Q: The target is a DUF982 domain-containing protein from Rhodobacterales: MTSEPLSPTPLTLELADPKRLIFESFRIEGITPEECRSIFVDWALSLPEGVDAADAARLLLETHAPKAQAAGEAGHPMVKVLVEGATAARTTPRRKGGRAGRFAEME

The starting binder is an antibody Fv: VH: QVQLVQSGAEVKKPGASVKVSCKASGYTFTTPTIHWVRQAPGQGLEWMGRIVVRLNKPKYAPRLQDRVTMTRDTSTSTVYMELSSLRSEDTAVYYCARELPGEGLDYWGQGTTVTVSS VL: DVVMTQSPLSLPVTLGQPASISCKSSQSLLPSEGSNQLHWFQQRPGQSPRRLIYKVSNRASGVPDRFSGSGSGTDFTLKISRVEAEDVGVYYCMQTVQTPYTFGQGTRLEIK

Modelled complex:
Amino acid sequence: MTSEPLSPTPLTLELADPKRLIFESFRIEGITPEECRSIFVDWALSLPEGVDAADAARLLLETHAPKAQAAGEAGHPMVKVLVEGATAARTTPRRKGGRAGRFAEME
Amino acid sequence: QVQLVQSGAEVKKPGASVKVSCKASGYTFTTPTIHWVRQAPGQGLEWMGRIVVRLNKPKYAPRLQDRVTMTRDTSTSTVYMELSSLRSEDTAVYYCARELPGEGLDYWGQGTTVTVSS
Amino acid sequence: DVVMTQSPLSLPVTLGQPASISCKSSQSLLPSEGSNQLHWFQQRPGQSPRRLIYKVSNRASGVPDRFSGSGSGTDFTLKISRVEAEDVGVYYCMQTVQTPYTFGQGTRLEIK
């Protein structure tokens, strides 16, 4: 089940990146793939209740990847991490189709 | 409440080094970036650099990059700025300031006066 | 480096009258994502700077609504609708679109 037709609130950049961790990762010179994955974990934990991580990753990818490409940074390591985040959740439902898999609220 | 509390004033001779501390409280220490900004007497603000605390990854202003080092200690929630080979023109108030990404410098320390005189 | 140019550098204002401070950047402050990265700070005499406005027009917590910001791209303005005695100090714009982050020269606001 996708969250798009059932979502009552449009996904915004403020909801998808509430601490702007993904935004900042594109501004850190020399960031490594391992550092991007660490930030991605913290970003996922920061998401508000009801925000699907794969949908949020897709929005952030759509926002940041074209501008990174225009700036000559199409190979930025966070682009790959976001691609993996946007696609993995849609193909490996944690619940086998159940709903127990609420993504963790950051505490 | 967010607080950034800096170490006390320092008087140094030319050629020495100074290390200023900035202790953070009231927030998750590793989430924001910490910046250092200095202000010479009667002058404006000069950005010295920042450290991405989570990554221990600094970026320095090019004018200072050969002389400045920024570090952090997560166990004490403290960031440090060290400036070496001091000159009289380094006399200034040194501020640490917090940045939530894209929101500017939202909280500032009280400042640390560093006086470099022979 | 992005050069930030403020005008005027000295701003005497009659109490209760409006004030306006211009900040111009040598290049666009619009990043690859979203909002112009232009922020305003106030430094009262003897104090640390304090954030007034972030991302052009967002007032920081505790900042009175007589302060407002506007602009885009390379041209930005801070306005105070009715200057009060407590507004005396130096005002700085700052860009965070790219390192090194840079400030304007400052505008010294005084009550005449």
């Amino acid at each position: 089940m996708t969250s798009e037709p059932l979502s009552p609130t449009p996904l915004t950049l403020e909801l998808a990146d509430p601490k702007r961790l993904i935004f900042e990762s594109f501004r850190i010179e020399g960031i490594t793939p391992e550092e991007c994955r660490s930030i991605f974990v913290d970003w996922a934990l920061s998401l508000p209740e009801g925000v699907d991580a794969a949908d949020a990753a897709r929005l952030l990818l759509e926002t940041h990847a074209p501008k990174a490409q225009a700036a000559g940074e199409a190979g930025h390591p966070m682009v790959k991490v976001l691609v993996e985040g946007a696609t993995a959740a849609r193909t490996t439902p944690r619940r086998k189709g159940g709903r127990a898999g609420r993504f963790a609220e950051m505490e | 409440q967010v607080q950034l509390v800096q170490s006390g004033a320092e008087v140094k001779k030319p050629g020495a080094s100074v290390k200023v501390s900035c202790k953070a409280s009231g927030y998750t220490f590793t989430t924001p970036t910490i910046h250092w900004v200095r202000q010479a007497p009667g002058q404006g603000l000069e950005w010295m650099g920042r450290i991405v605390v989570r990554l221990n990854k600094p970026k320095y202003a090019p004018r200072l990059q050969d002389r400045v080092t920024m570090t952090r200690d997560t166990s004490t929630s403290t960031v440090y700025m060290e400036l070496s080979s001091l000159r009289s023109e380094d006399t200034a108030v040194y501020y640490c300031a917090r940045e939530l990404p894209g929101e500017g410098l939202d909280y500032w320390g009280q400042g640390t006066t560093v006086t470099v005189s022979s | 480096d992005v050069v930030m140019t403020q005008s005027p550098l000295s701003l005497p204002v009659t109490l209760g009258q409006p004030a306006s401070i211009s900040c111009k950047s040598s290049q666009s402050l619009l990043p690859s994502e979203g909002s112009n990265q232009l922020h305003w700070f106030q430094q009262r005499p003897g104090q640390s700077p304090r954030r007034l406005i972030y991302k052009v027009s967002n007032r920081a917590s505790g900042v009175p609504d007589r302060f407002s910001g506007s602009g885009s791209g390379t041209d930005f303005t801070l306005k105070i609708s009715r200057v009060e005695a407590e507004d005396v100090g130096v005002y700085y714009c700052m860009q965070t679109v790219q390192t090194p982050y840079t400030f304007g020269q400052g505008t010294r606001l005084e009550i005449k």

A: Every structure and outcome here is a computed prediction, with no binding measured.

Q: With each chain numbered sequentially, is binding to the target worse or better with heavy V52I?

A: Worse, by prediction. Heavy Val52 in CDR-H2 rests against target Ile28, and isoleucine does the same. Light Glu33 also picks up contact with target Lys67, so the contacts don't explain the drop. The starting design remains the template.

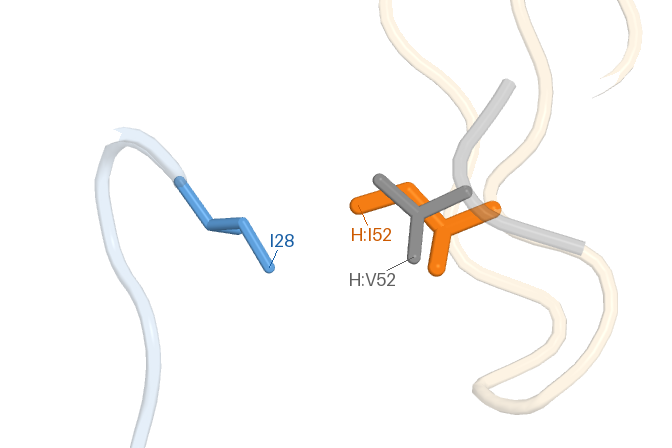
Heavy V52I beside target Ile28, with the old side chain gray, the new one orange and target residues blue. Here and below, any dashes link polar atoms that lie close in one sampled model; only those that persist from model to model count as bonds in the text.

Q: Would heavy K57L hurt how this binder sticks to the target?

A: Yes, it's predicted to hurt badly. Heavy Lys57 in CDR-H2 lies against target Ile28 and Glu35, forming a salt bridge with the latter. With leucine, the binder cannot be placed reliably, which suggests that the positive charge matters here.

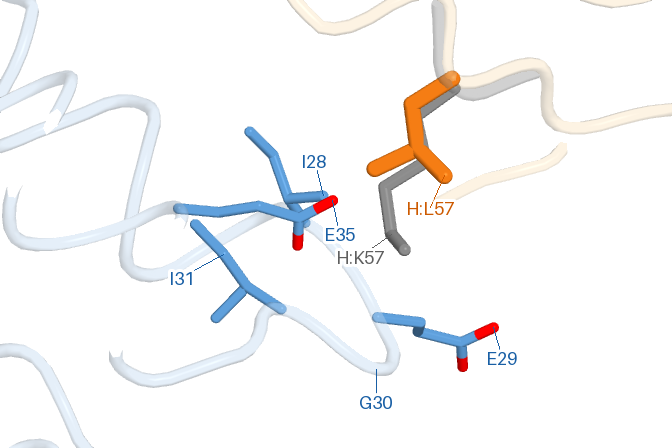
Heavy K57L overlaid on the template's pose, with target Ile28, Ile31 and Glu35.

Q: Is this binder improved by heavy L100Q?

A: It appears not; predicted binding hardly changes. Heavy Leu100 in CDR-H3 only grazes target Arg20, so there is probably little to lose. Glutamine finds no lasting partner, although light Glu33 gains a salt bridge to that arginine. Leucine stays.

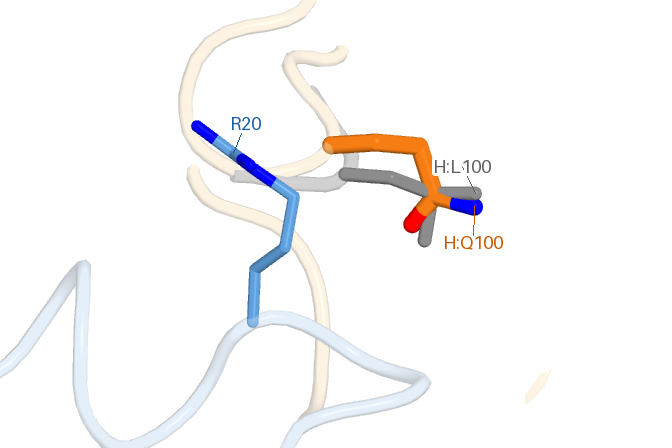
Heavy L100Q with target Arg20.

Q: Could heavy T33N give the binder a tighter hold on the target?

A: Yes, a tighter hold is predicted. Heavy Thr33 in CDR-H1 scarcely reaches target Glu24, whereas asparagine hydrogen-bonds to it. The amide extends farther than threonine's hydroxyl, which plausibly brings a donor within range of the carboxylate. Heavy Pro101 stops packing against target Arg20, but the net effect is favorable, and Asn33 joins the template.

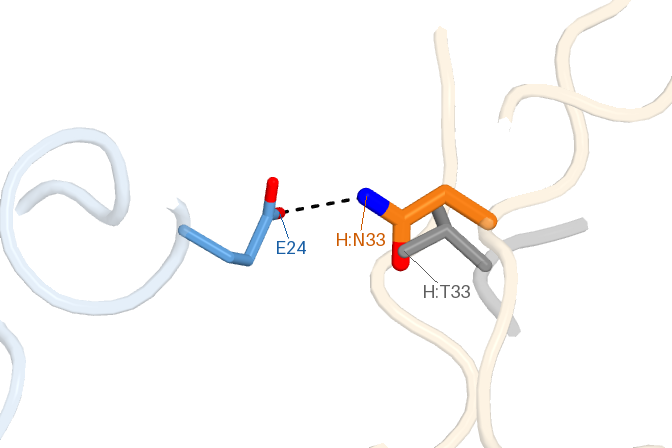
Heavy T33N with target Glu24.

Q: Is the interaction with the target likely to be reinforced by heavy N33I?

A: No, it's expected to be undermined. Isoleucine still touches target Glu24, but its side chain cannot supply asparagine's hydrogen bond. Together with the previous round, this suggests that the site rewards a well-placed donor over mere contact. Asparagine is kept.

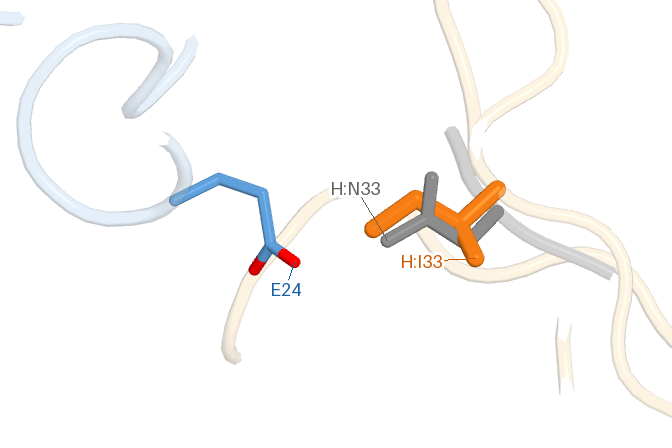
Heavy N33I with target Glu24.

Q: Is binding worse or better with heavy P101W?

A: Worse, as modelled. Heavy Pro101 in CDR-H3 sits against target Glu24 and makes a backbone hydrogen bond to target Arg20. Tryptophan gives up both and simply leans on Arg20, perhaps because proline's compact, rigid ring is what positions the backbone. Elsewhere, heavy Glu99 gains a salt bridge to target Arg27, and heavy Leu55 leaves target Ile31. Proline stays.

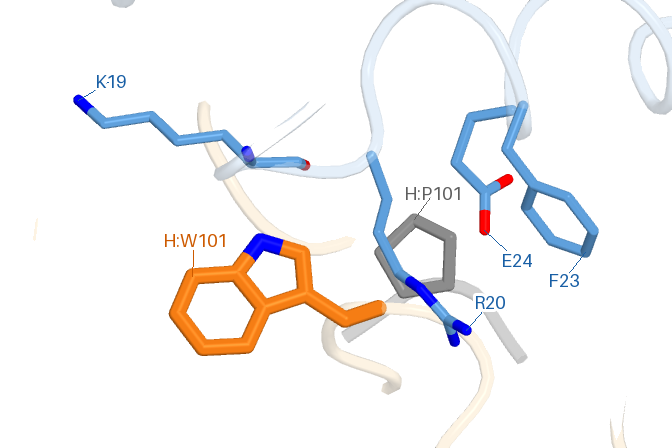
Heavy P101W with target Lys19, Arg20, Phe23 and Glu24.

Q: Would heavy T31D hurt how the binder sticks?

A: No, it's predicted to help, actually. In the current template, heavy Thr31 in CDR-H1 has no consistent contact with the target. Aspartate settles against target Lys19 and forms a salt bridge, and that charge pairing is the likely source of the gain. Heavy Leu55 also shifts from target Ile28 and Ile31 to Ile39. Asp31 is carried forward.

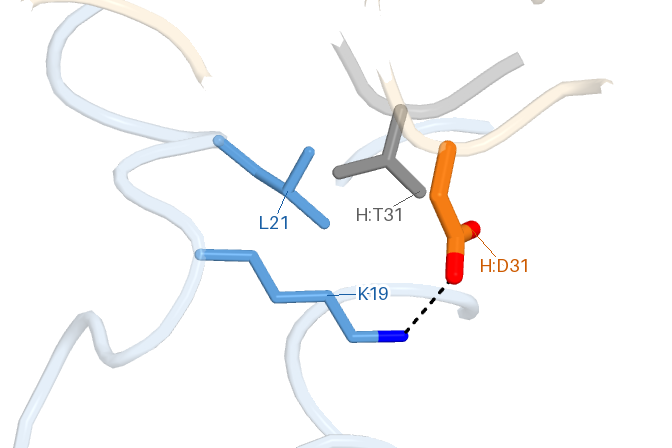
Heavy T31D with target Lys19 and Leu21.

Q: Is the binder improved by heavy V52Y?

A: It appears not; computed binding worsens. Tyrosine keeps valine's contact with target Ile28, reaches target Glu24 and hydrogen-bonds to the backbone of target Arg27. However, heavy Leu55 loses touch with target Ile39. Since isoleucine also fares worse here, anything larger than valine may fit awkwardly. The template keeps valine.

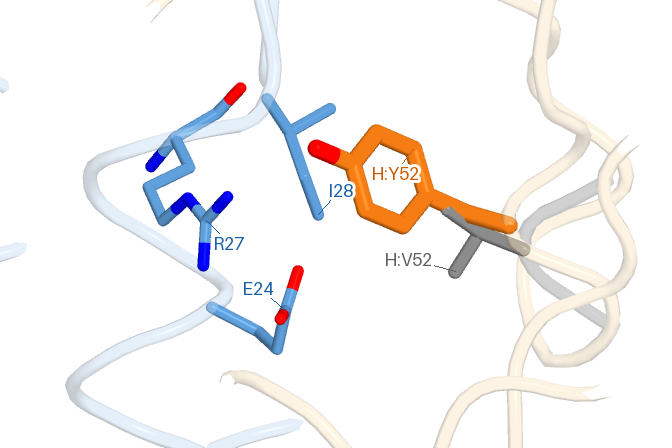
Heavy V52Y with target Glu24, Arg27 and Ile28.

Q: Could heavy D31E give a tighter hold?

A: No, the modelled hold stays similar. Glutamate reproduces aspartate's packing and salt bridge with target Lys19, so charge seems to matter more than length. An added salt bridge between heavy Glu103 and target Arg20 brings no clear benefit, and aspartate remains.

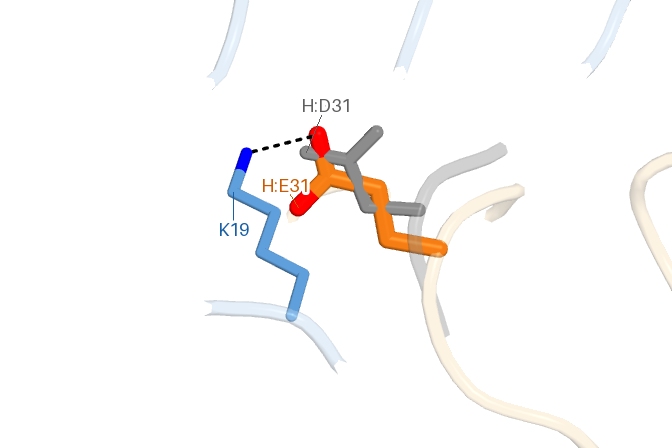
Heavy D31E with target Lys19.

Q: Is the interaction likely to be reinforced by light T96Q?

A: No, the prediction leaves it about as it is. Light Thr96 in CDR-L3 makes a backbone hydrogen bond to target Arg27, while glutamine holds no stable contact. Heavy Glu99 also comes close to the similarly charged target Glu24. Both changes look unfavorable, so the contacts don't account for the even result. The swap is not kept.

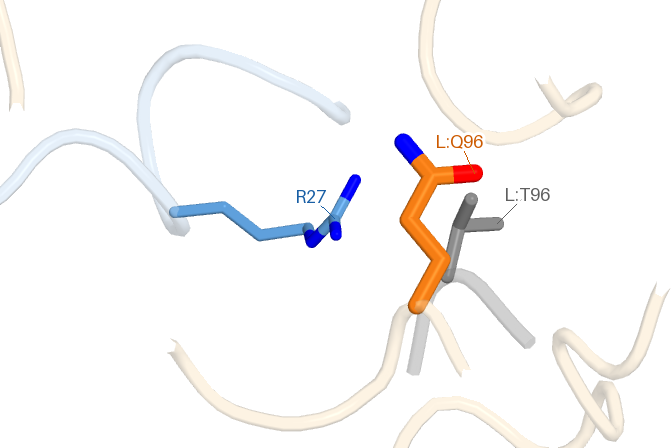
Light T96Q with target Arg27.

Q: Is binding worse or better with light E33L?

A: Neither; it's predicted to be essentially unchanged. Light Glu33 in CDR-L1 lies against target Phe23, Thr63 and His64, and leucine retains only Thr63. Heavy Glu103 gains a salt bridge to target Arg20, which may offset the lost packing. The template stands.

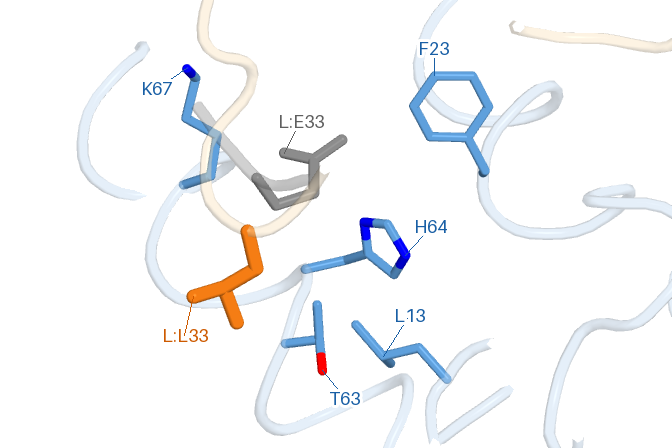
Light E33L with target Phe23, Thr63 and His64.

Q: Would heavy L55D hurt how the binder sticks?

A: Yes, a large loss is predicted. Heavy Leu55 in CDR-H2 nestles against target Glu35 and Ile39, and with aspartate no dependable bound arrangement emerges. An acid here probably both removes nonpolar packing and repels Glu35. Leucine is retained.

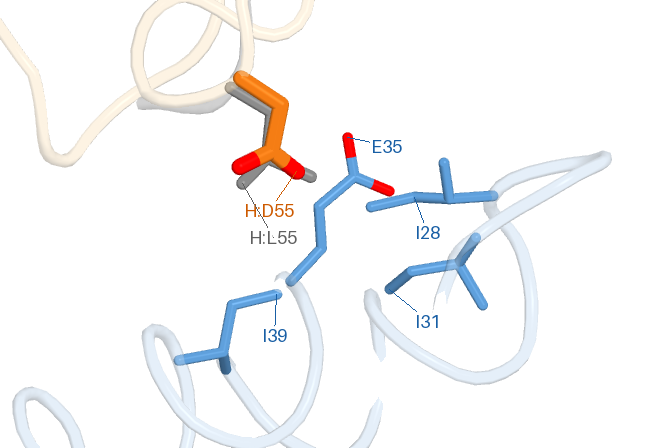
Heavy L55D overlaid on the template's pose, with target Ile28, Ile31, Glu35 and Ile39.

Q: Is the binder improved by light Y101Q?

A: It appears not; computed binding is much the same. In this template, light Tyr101 in CDR-L3 merely brushes target Arg27, and glutamine makes no persistent contact. The ring seems to contribute little, but with nothing gained, tyrosine stays.

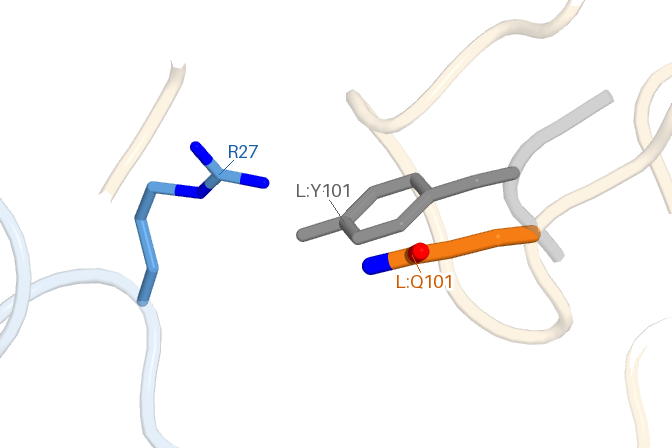
Light Y101Q with target Arg27.

Q: Could light P31D tighten the binder's hold?

A: Yes, it's expected to. Light Pro31 in CDR-L1 only skims target Arg27, whereas aspartate rests against target Phe23. Heavy Pro101 now meets Phe23 too, and heavy Glu99 forms a salt bridge with Arg27, though it also approaches the negative target Glu24. The aspartate has no salt bridge of its own, so the benefit may come from the loops seating differently once the light-chain proline is gone. Light Asp31 enters the template.

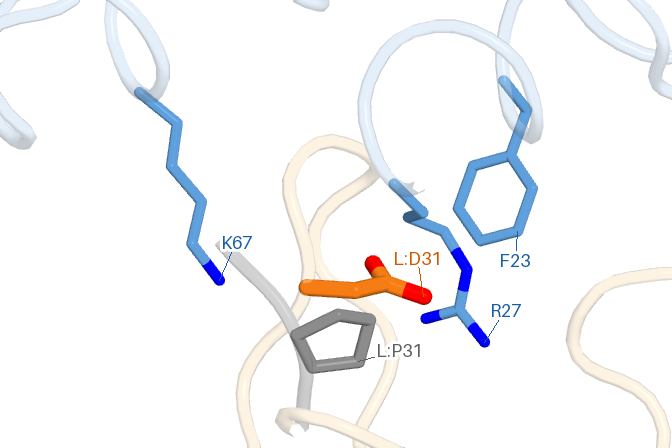
Light P31D with target Phe23, Arg27 and Lys67.

Q: On this template, is the interaction likely to be reinforced by light T96Q?

A: No, it's again predicted to stay about the same. This time glutamine preserves threonine's backbone hydrogen bond to target Arg27, a bond that needs no particular side chain. That arginine loses its salt bridge with heavy Glu99 and its hydrogen bond with light Tyr101, while heavy Glu103 pairs with target Arg20, possibly compensating. Threonine stays.

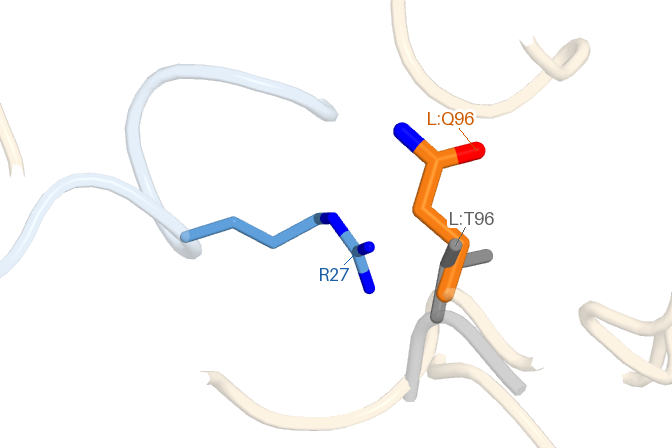
Light T96Q with target Arg27.

Q: Which design comes out best overall?

A: The one carrying heavy T31D, heavy T33N and light P31D. It is predicted to bind far better than the start, with a confidently modelled interface: VH: QVQLVQSGAEVKKPGASVKVSCKASGYTFTDPNIHWVRQAPGQGLEWMGRIVVRLNKPKYAPRLQDRVTMTRDTSTSTVYMELSSLRSEDTAVYYCARELPGEGLDYWGQGTTVTVSS VL: DVVMTQSPLSLPVTLGQPASISCKSSQSLLDSEGSNQLHWFQQRPGQSPRRLIYKVSNRASGVPDRFSGSGSGTDFTLKISRVEAEDVGVYYCMQTVQTPYTFGQGTRLEIK

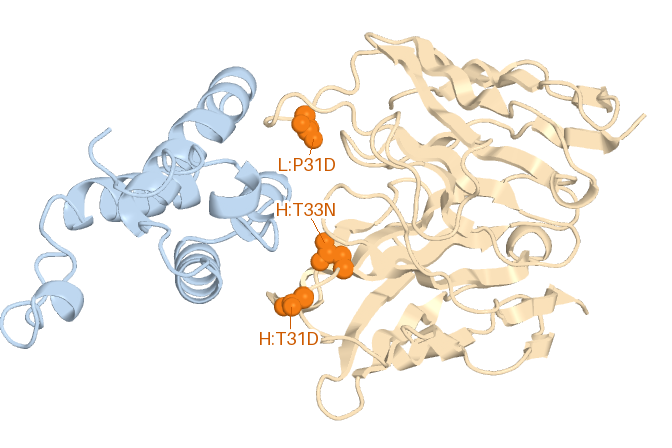
The whole final complex, with the target pale blue, the binder pale orange and the side chains that differ from the start as orange spheres.

Q: What does this target want from a binder?

A: The predictions favor a heavy CDR-H2 that combines positive charge with nonpolar packing. Heavy Arg54, Lys57 and Lys59 pair with target Asp42, Glu35 and Glu29, respectively, while heavy Val52 covers target Ile28 and heavy Leu55 meets target Glu35 and Ile39.

In CDR-H1, they favor an acid of either length at heavy position 31, facing target Lys19, and asparagine at heavy position 33 to hydrogen-bond with target Glu24, which heavy Arg50 also engages. Around target Phe23, they prefer proline at heavy position 101 and aspartate over proline at light position 31. Heavy position 100 and light positions 33, 96 and 101 tolerate the swaps tried without benefiting.

Above all, the predictions argue against trading heavy Lys57's charge for a nonpolar side chain or putting an acid at heavy position 55. They also disfavor extra bulk at heavy position 52, tryptophan at heavy position 101, and a nonpolar side chain at heavy position 33, where target Glu24 appears to want a hydrogen-bond donor.